# Designing an antibody Fv against an archaeal small nuclear ribonucleoprotein

The target is a small nuclear ribonucleoprotein from Archaea, with this sequence: MVDKPLDILNRAKGKNITIYLKDGRTITGILIAFDIHLNIGLEDAEIMQDKKKKIVPTMLVRGDNILYVEGIK

Starting Fv, numbered sequentially along each chain: VH: QVQLVQSGPEVKKPGASVKVSCKASGYTFTSYAISWVRQAPGQGLEWLGWINNGDGTTNYAQKFQGRVTMTTDTSTSTASMELRSLRSDDTAVYYCARLLKKPDVPRGYKIYYLLAPWGQGTLVTVSS VL: DIQMTQSPVSLSASVGDRVTITCRASQSIGKYLNWYQQKPGRAPKLLIYYASSLYTGGPSRFSGRGSETEFSLTISSLQPEDFATYYCQQGYSGSLTFGQGTKLEIK

Folding the sequences together gives this model.
């Protein structure tokens, strides 16, 4: 049950989420941390770069680049 | 650094059981699965199954269904695999490996699987 | 069960050679194909995933290509440390399967 907007992210901790960026790119990864500005910490984050997938062990995504987040499986 | 460290070698007689353990470090254990793969002497890789560390659900290879049990202890970040009713052809090196389940962003709904890293392996010898 | 068939079973090559190893799936698996390298007495190590993406820390002389049922791994200039056995593995199904392996030996 979600009572507050940030509860959506709290429920998704430890799970793969998909972050949709304002520039149209997407990032997936395990949600490990976030703050009220939607700066998001990911583990084993994946992004497409130069038509190849790239896995980054730890990634911080700045909240001001985020359009929306799809968190739940 | 992500690391999987396995228990030491085992020597067993036919009909016995063996339990191999795998201790994980350097990552969020409960967010992944542990897969088990074996390799008989001079042979290729054979998948036994995996266990989801978060909820304990398992997926066993059909060949080992009924003989294998996989478990985890989240308080110690340890996965274990037990193989029962051992036969001489179960002699192999048994590996644990971290299973990554990645959503395929271009496909949206498809999950794909890969194994990284692997443990150092545990030799299990079954002989009379 | 998705069967993975590698070719050749073994090959010999010299340092500096360009080598290609192939892998065929018994059904279409999209791009969900991984390659592992295993040196004698050592655990396998993930080298390529998603058919063509080099895993973190892998040498750039390794490249993968293919989709659906036909895949290949190419080493552009063979180094002494590349003599090993290579395995493909389908990551399409949660029930994983491996190719039988290709042993690359020094000539």
């Amino acid at each position: 049950m979600v009572d507050k907007p940030l509860d959506i992210l709290n429920r998704a901790k430890g799970k793969n989420i998909t972050i949709y960026l304002k520039d149209g790119r997407t990032i997936t990864g395990i949600l490990i941390a976030f703050d009220i500005h939607l700066n998001i910490g990911l583990e084993d984050a994946e992004i497409m770069q130069d038509k190849k997938k790239k896995i980054v062990p730890t990634m911080l995504v700045r909240g001001d680049n985020i359009l929306y987040v799809e968190g739940i499986k | 650094q992500v690391q999987l460290v396995q228990s030491g070698p085992e020597v067993k007689k036919p009909g016995a059981s063996v339990k191999v353990s795998c201790k994980a470090s350097g990552y969020t254990f409960t967010s992944y699965a542990i897969s088990w793969v074996r390799q008989a002497p001079g042979q290729g890789l054979e998948w036994l199954g995996w266990i989801n560390n978060g909820d304990g659900t398992t997926n066993y290879a059909q060949k080992f269904q009924g003989r294998v049990t996989m478990t985890t202890d989240t308080s110690t970040s340890t996965a274990s695999m037990e193989l029962r009713s051992l036969r001489s052809d179960d002699t192999a090196v048994y590996y644990c490996a971290r299973l990554l389940k990645k959503p395929d962003v271009p496909r949206g709904y498809k999950i794909y699987y890969l194994l990284a890293p692997w443990g150092q392996g545990t030799l299990v010898t079954v002989s009379s | 069960d998705i069967q993975m068939t590698q070719s050749p079973v073994s090959l010999s090559a010299s340092v500096g050679d360009r080598v290609t190893i192939t892998c065929r799936a018994s059904q279409s698996i999209g791009k969900y194909l991984n390659w592992y390298q295993q040196k004698p007495g050592r655990a396998p190590k993930l080298l390529i995933y998603y058919a063509s993406s080099l895993y973190t820390g892998g040498p750039s002389r390794f490249s993968g290509r293919g989709s659906e049922t036909e895949f290949s791994l190419t080493i552009s200039s063979l180094q002494p440390e590349d003599f090993a056995t290579y395995y493909c593995q389908q990551g399409y199904s949660g029930s994983l399967t491996f190719g039988q392996g290709t042993k690359l030996e020094i000539k």

Every structure and binding effect described here is computed, not measured.

## The heavy-chain loops and the light chain near Lys53

The first trial combines H:Ser31→Ile, H:Asp104→Ser and L:Tyr49→Phe (H: and L: mark the binder's heavy and light chains; unprefixed residues are the target's). It underperforms in silico against the template, our running best, which for now is the starting Fv. In the template, H:Ser31 hydrogen-bonds to the Gly14 backbone, H:Asp104 forms a salt bridge with Lys53, and the framework residue L:Tyr49 bonds to the backbone of Lys53 and Ile55. The variant gives up these polar groups and has no reliable predicted placement, but no single mutation can be blamed.

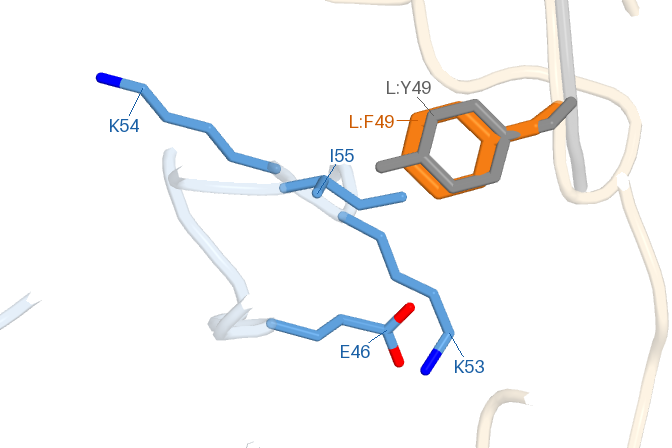
L:Tyr49→Phe beside Glu46, Lys53, Lys54 and Ile55, with the old side chain gray, the new one orange and target residues blue. Dashes in these pictures mark polar contacts in a single prediction; the text goes by what most predictions agree on, which may be fewer bonds.

The second trial, L:Gly94→Ser, performs on a par with the template. Neither residue makes a lasting target contact from this CDR-L3 position, which plausibly explains the indifference. Glycine stays.

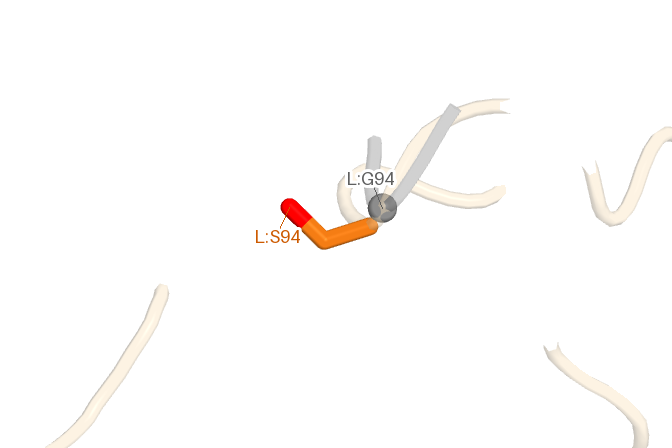
L:Gly94→Ser, with no target residue near enough to draw.

Pairing H:Tyr27→Leu with H:Lys101→Tyr gives a variant that underperforms. H:Tyr27 only grazes Glu43, and H:Lys101 bonds to Asn16 through its own backbone. These contacts do not explain why the modelled binding mode becomes uncertain, though altered loop shapes might.

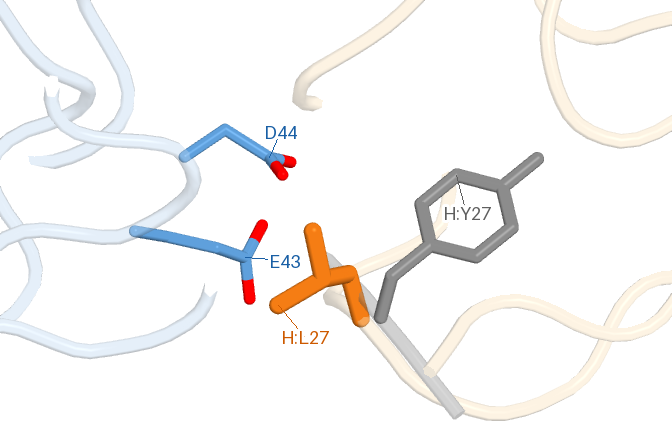
H:Tyr27→Leu near Glu43 and Asp44, with the variant laid onto the template's pose.

Next come H:Tyr32→Arg, L:Tyr49→Trp and L:Tyr55→Phe, which together underperform. H:Tyr32 lies against Glu43 and hydrogen-bonds to it and to Asp44, while L:Tyr55 only brushes Ile55. Arginine might seem a natural partner for acids, but it lacks the flat ring, and tryptophan needs extra room along the Lys53–Ile55 strand. With no dependable model of the complex, these explanations remain conjecture.

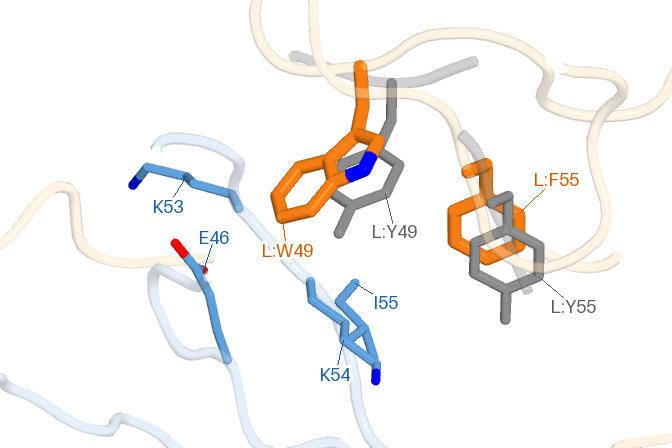
L:Tyr49→Trp and L:Tyr55→Phe near Glu46, Lys53, Lys54 and Ile55.

## Around Glu43 and Asp44

With H:Tyr32→Asn and H:Leu100→Gly, the fifth trial underperforms the template. The original side chains rest against Glu43 and Asp44, respectively. Shrinking both probably leaves this patch poorly covered, and the computation settles on no clear arrangement.

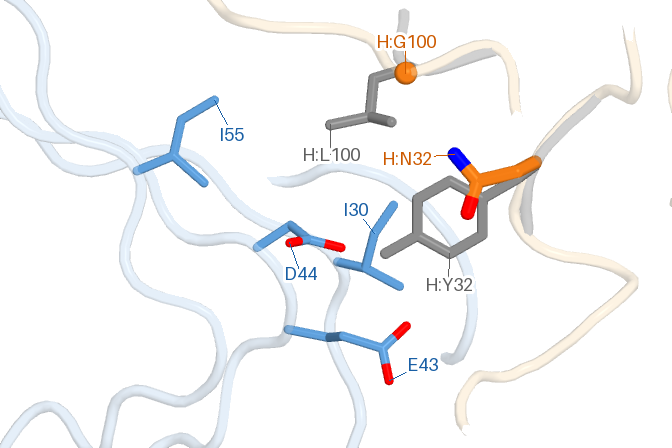
H:Tyr32→Asn and H:Leu100→Gly, overlaid on the template's pose, near Ile30, Glu43, Asp44 and Ile55.

H:Arg98→Phe together with H:Pro106→Arg underperforms in silico. In the template, H:Arg98 of CDR-H3 forms a salt bridge with Asp44, which phenylalanine cannot do. H:Pro106 only skims Lys53, where an arginine could bring like charges together. Either change might account for the unresolved docking.

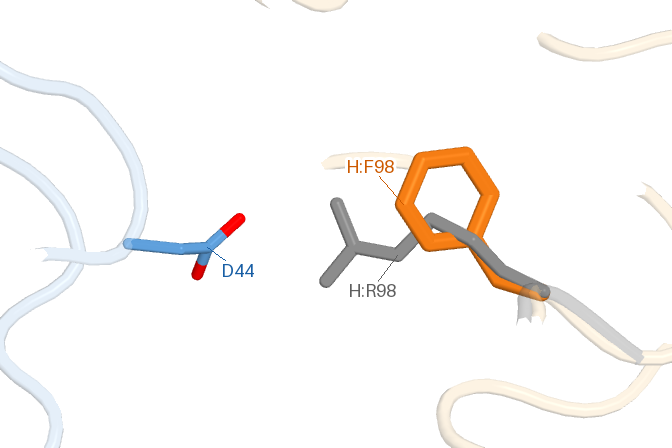
H:Arg98→Phe near Asp44, with the variant superimposed on the template's pose.

The single mutation H:Lys102→Asn underperforms. This CDR-H3 lysine hydrogen-bonds to the Asp44 backbone and lies along Glu46, whereas the asparagine variant cannot be placed with confidence. Here one position is responsible, and the likely reason is that a short, neutral amide lacks the reach and charge that suit this acidic surface.

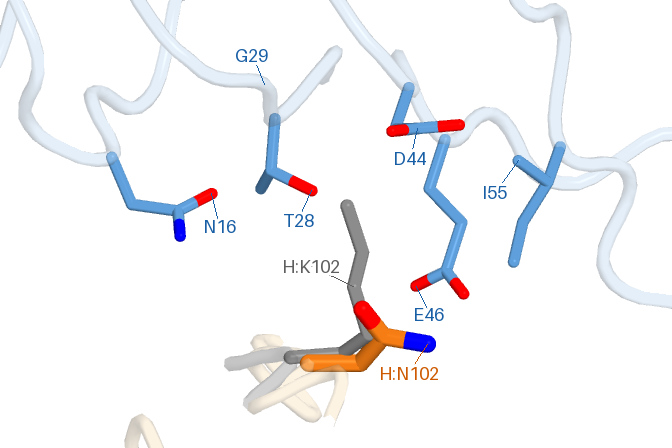
H:Lys102→Asn, laid onto the template's pose, among Asn16, Thr28, Gly29, Asp44, Glu46 and Ile55.

The eighth trial brings together H:Thr28→Asn, L:Tyr49→Met and L:Thr56→Phe, and it underperforms. H:Thr28 in CDR-H1 bonds to Glu43 through backbone and side chain, and L:Thr56 in CDR-L2 bonds to the Ile55 backbone. Both small hydroxyl residues and the ring at L:49 are lost at once, so the uncertain binding mode cannot be traced to one site.

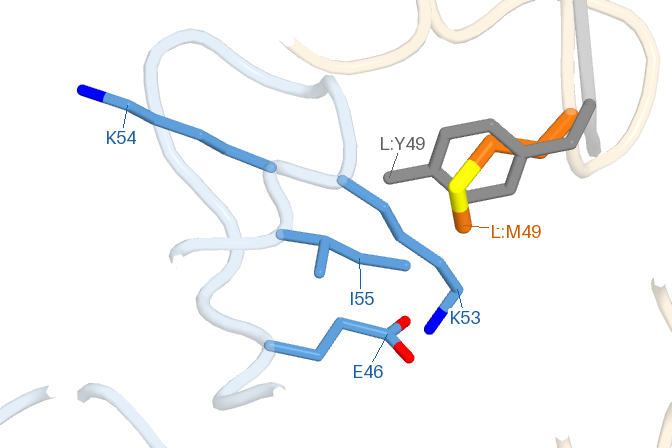
L:Tyr49→Met near Glu46, Lys53, Lys54 and Ile55.

A variant carrying H:Thr28→Ile and L:Tyr55→Asp underperforms too. Isoleucine is branched like threonine but has no hydroxyl to offer Glu43, and aspartate puts a charge where tyrosine lightly met the nonpolar Ile55. Both are plausible costs, though no trustworthy complex emerges to confirm them.

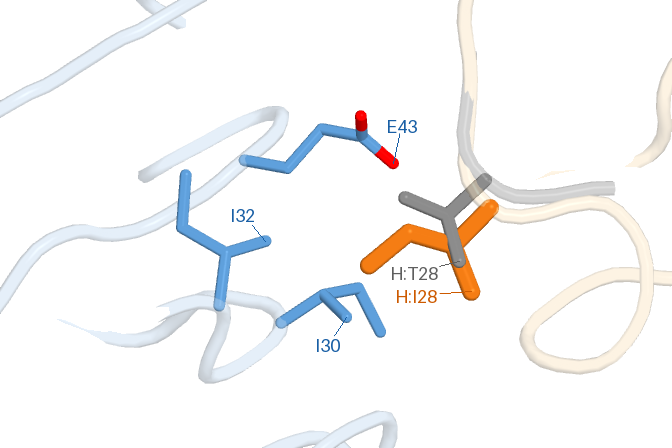
H:Thr28→Ile near Ile30, Ile32 and Glu43.

## CDR-H3, CDR-L2 and the target's strands

The tenth trial introduces H:Lys101→Gln, L:Lys31→Ser and L:Ser52→Asp, and it outperforms the template in silico. The contacts hardly move: H:Gln101 keeps the backbone bond to Asn16, L:31 stays clear of the target, and L:52 still just grazes Lys52. Removing two lysines and adding an aspartate does make the binder less positive, which may suit the lysine-rich stretch from Lys51 to Lys54. All three mutations enter the template.

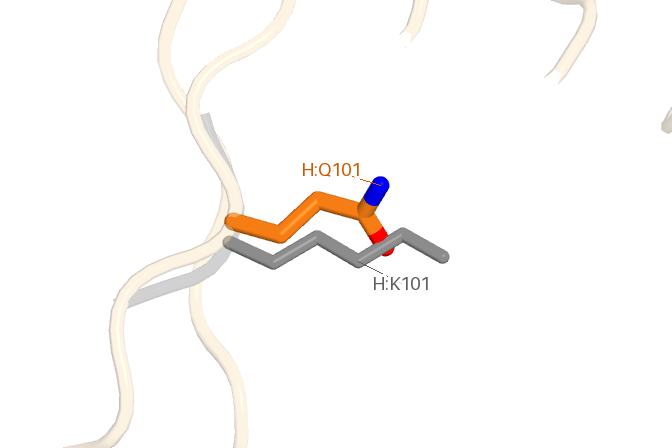
H:Lys101→Gln, with no target residue close enough to show.

Against this new template, H:Tyr32→Phe, H:Asp104→Glu and L:Tyr49→Phe come out about even. H:Phe32 loses the hydrogen bonds to Glu43 and Asp44 but still covers them, and it touches Ile30. H:Glu104 makes only glancing contact with Lys53 in place of the salt bridge. L:Phe49 trades its backbone bonds for packing along Lys53, Lys54 and Ile55, and elsewhere H:Tyr109 loses its bond to Tyr20. Retaining the rings may be what preserves the fit, although gains and losses could be cancelling. Nothing is carried forward.

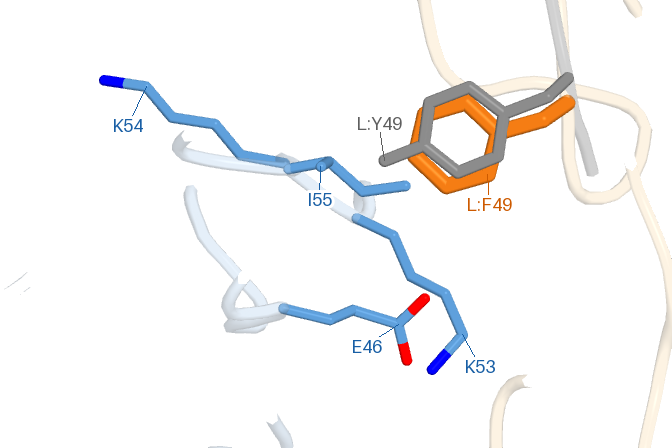
L:Tyr49→Phe alongside Glu46, Lys53, Lys54 and Ile55.

Combining L:Tyr50→Leu with L:Thr56→Asp underperforms by a wide margin. L:Tyr50 packed against Lys53, which leucine scarcely reaches. L:Asp56 gives up threonine's bond to the Ile55 backbone and its snug contact with Pro57. H:Tyr112 and L:Ser53 also stop packing against Lys53, and the positive H:Arg107 now sits close to it. The cradle around this lysine seems to come apart, so a less positive binder is not automatically favored.

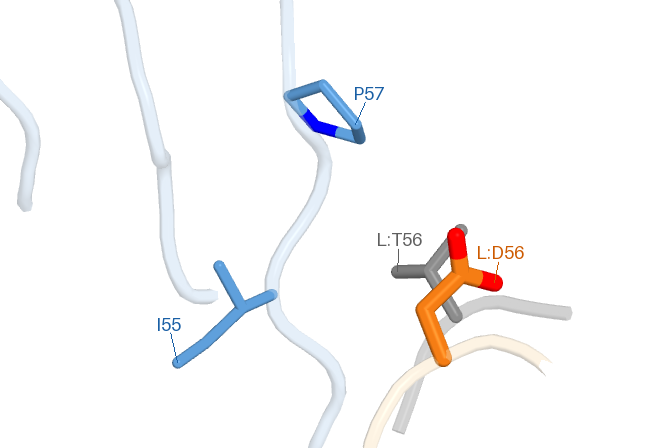
L:Thr56→Asp near Ile55 and Pro57.

Two CDR-H3 mutations, H:Pro106→Gly and H:Tyr109→Gly, outperform the template. Position H:106 has no stable contact before or after, and H:Gly109 forfeits tyrosine's hydrogen bonds to Tyr20 and Glu70. The contacts therefore do not explain the gain; perhaps the glycines let the loop settle with less strain. Both join the template.

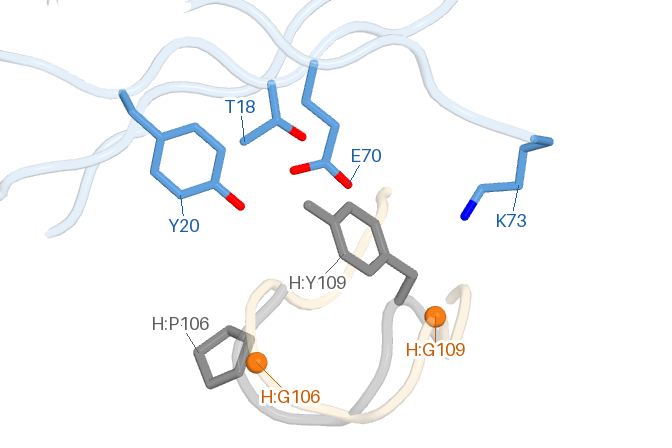
H:Tyr109→Gly and H:Pro106→Gly, with Thr18, Tyr20, Glu70 and Lys73.

The trial of H:Thr28→Lys, H:Val105→Leu and L:Tyr55→Ile underperforms heavily. H:Lys28 keeps the backbone bond to Glu43, but its side chain lies against Gly14 instead of bonding to the acid. At H:105, packing shifts from the target's Thr26 to its Thr28. L:Ile55 loses touch with the target, while the bonds from L:Tyr49 to the Lys54 backbone and from L:Thr56 to the Ile55 backbone disappear. New packing between L:Asp52 and Lys52 evidently does not compensate for the combined disruption.

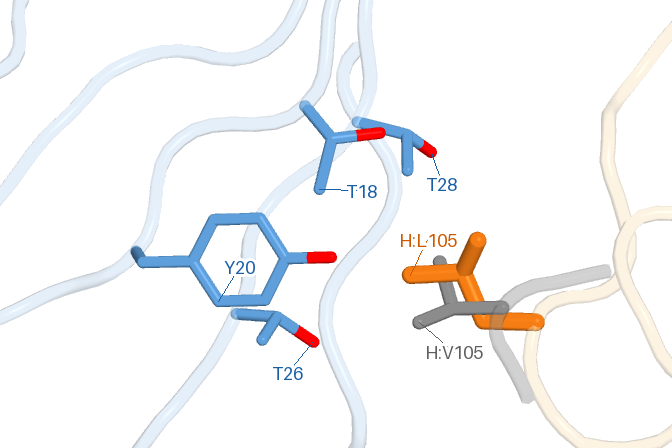
H:Val105→Leu near the target's Thr18, Tyr20, Thr26 and Thr28.

H:Val105→Asp with the reversion L:Asp52→Ser also yields a design that greatly underperforms. H:Asp105 hydrogen-bonds to Thr26, where valine simply packed, and it meets Met48. L:Ser52 loses the faint contact with Lys52. Stripping water from a carboxylate may cost more than the new bond returns, and losing the acid near Lys52 may hurt too; this trial cannot separate the two.

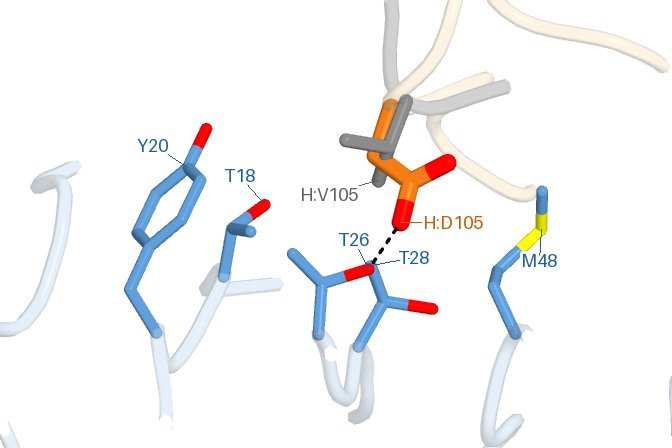
H:Val105→Asp among Thr18, Tyr20, Thr26, Thr28 and Met48.

Tested alone, L:Tyr49→Phe outperforms the template in silico. Tyrosine's bonds to the backbone of Lys53, Lys54 and Ile55 vanish, while the ring now packs against all of these residues. This suggests that the ring's fit matters more than its hydroxyl. The same mutation appeared in the first and eleventh trials, where its companions or the earlier templates may have masked the benefit. It is carried forward.

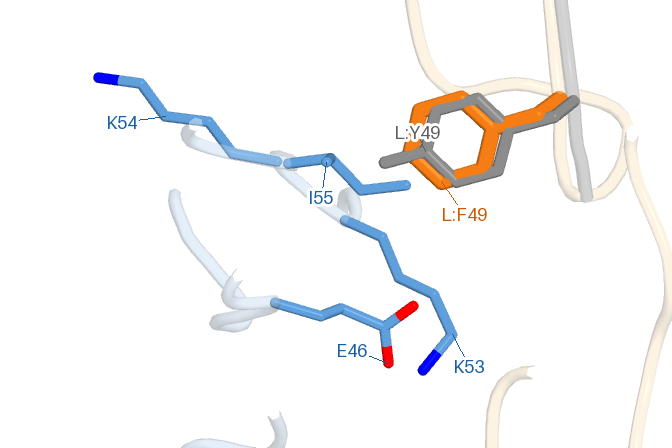
L:Tyr49→Phe next to Glu46, Lys53, Lys54 and Ile55.

On its own, H:Lys102→His underperforms. Histidine still rests against Glu46 but misses the Asp44 backbone. The bond from H:Gln101 to Asn16 and the packing of H:Val105 on Thr26 are lost as well. As with asparagine, a shorter, largely neutral side chain seems unable to anchor the loop as lysine does.

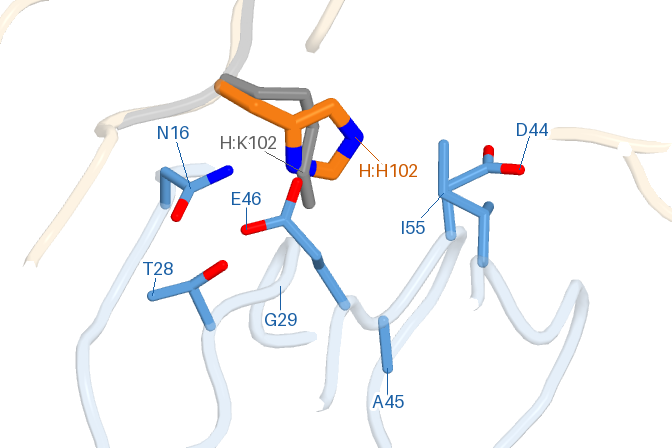
H:Lys102→His among Asn16, Thr28, Gly29, Asp44, Ala45, Glu46 and Ile55.

## What the target asks of a binder

The best design is the template from the sixteenth trial, carrying H:Lys101→Gln, H:Pro106→Gly, H:Tyr109→Gly, L:Lys31→Ser, L:Tyr49→Phe and L:Ser52→Asp. It far outperforms the starting Fv in silico, and its interface is predicted with confidence.

Final sequence: VH: QVQLVQSGPEVKKPGASVKVSCKASGYTFTSYAISWVRQAPGQGLEWLGWINNGDGTTNYAQKFQGRVTMTTDTSTSTASMELRSLRSDDTAVYYCARLLQKPDVGRGGKIYYLLAPWGQGTLVTVSS VL: DIQMTQSPVSLSASVGDRVTITCRASQSIGSYLNWYQQKPGRAPKLLIFYADSLYTGGPSRFSGRGSETEFSLTISSLQPEDFATYYCQQGYSGSLTFGQGTKLEIK

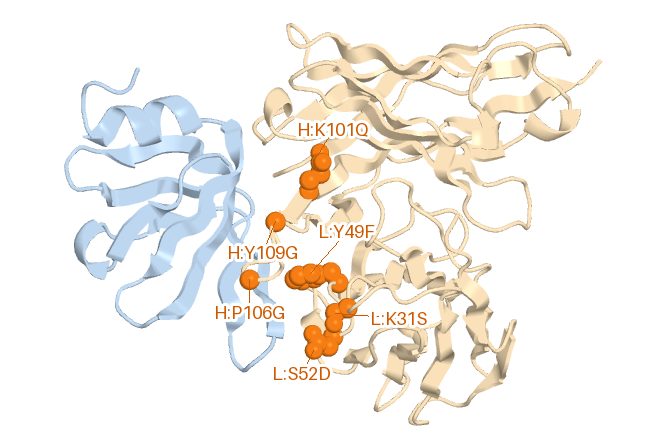
The whole final complex, with the target pale blue, the binder pale orange and side chains that differ from the start as orange spheres.

At the acidic patch of Glu43, Asp44 and Glu46, the predictions favor a small hydroxyl residue at H:28, an aromatic ring at H:32, and long basic side chains at H:98 and H:102, supported by H:Leu100. The evidence is most direct for H:Lys102, since the other positions changed only in combinations. Nearby, the modelled interface keeps H:Ser31 at Gly14, the H:101 backbone at Asn16, and a compact nonpolar H:Val105 on Thr26.

Along the Lys53–Ile55 strand, they favor aromatic packing from L:Phe49, L:Tyr50, L:Tyr55 and H:Tyr112, with H:Asp104 pairing with Lys53, and L:Ser53 and L:Thr56 bonding to the backbone. Less positive charge at the periphery and glycines at H:106 and H:109 are also favored, each as a group.

The predictions argue against shortening H:Lys102 and against combinations that remove these rings, replace the threonines at H:28 and L:56, or put a larger or charged residue at H:105. They also caution against judging by hydrogen bonds alone: designs here improve while shedding them, and one fares much worse despite gaining a bond.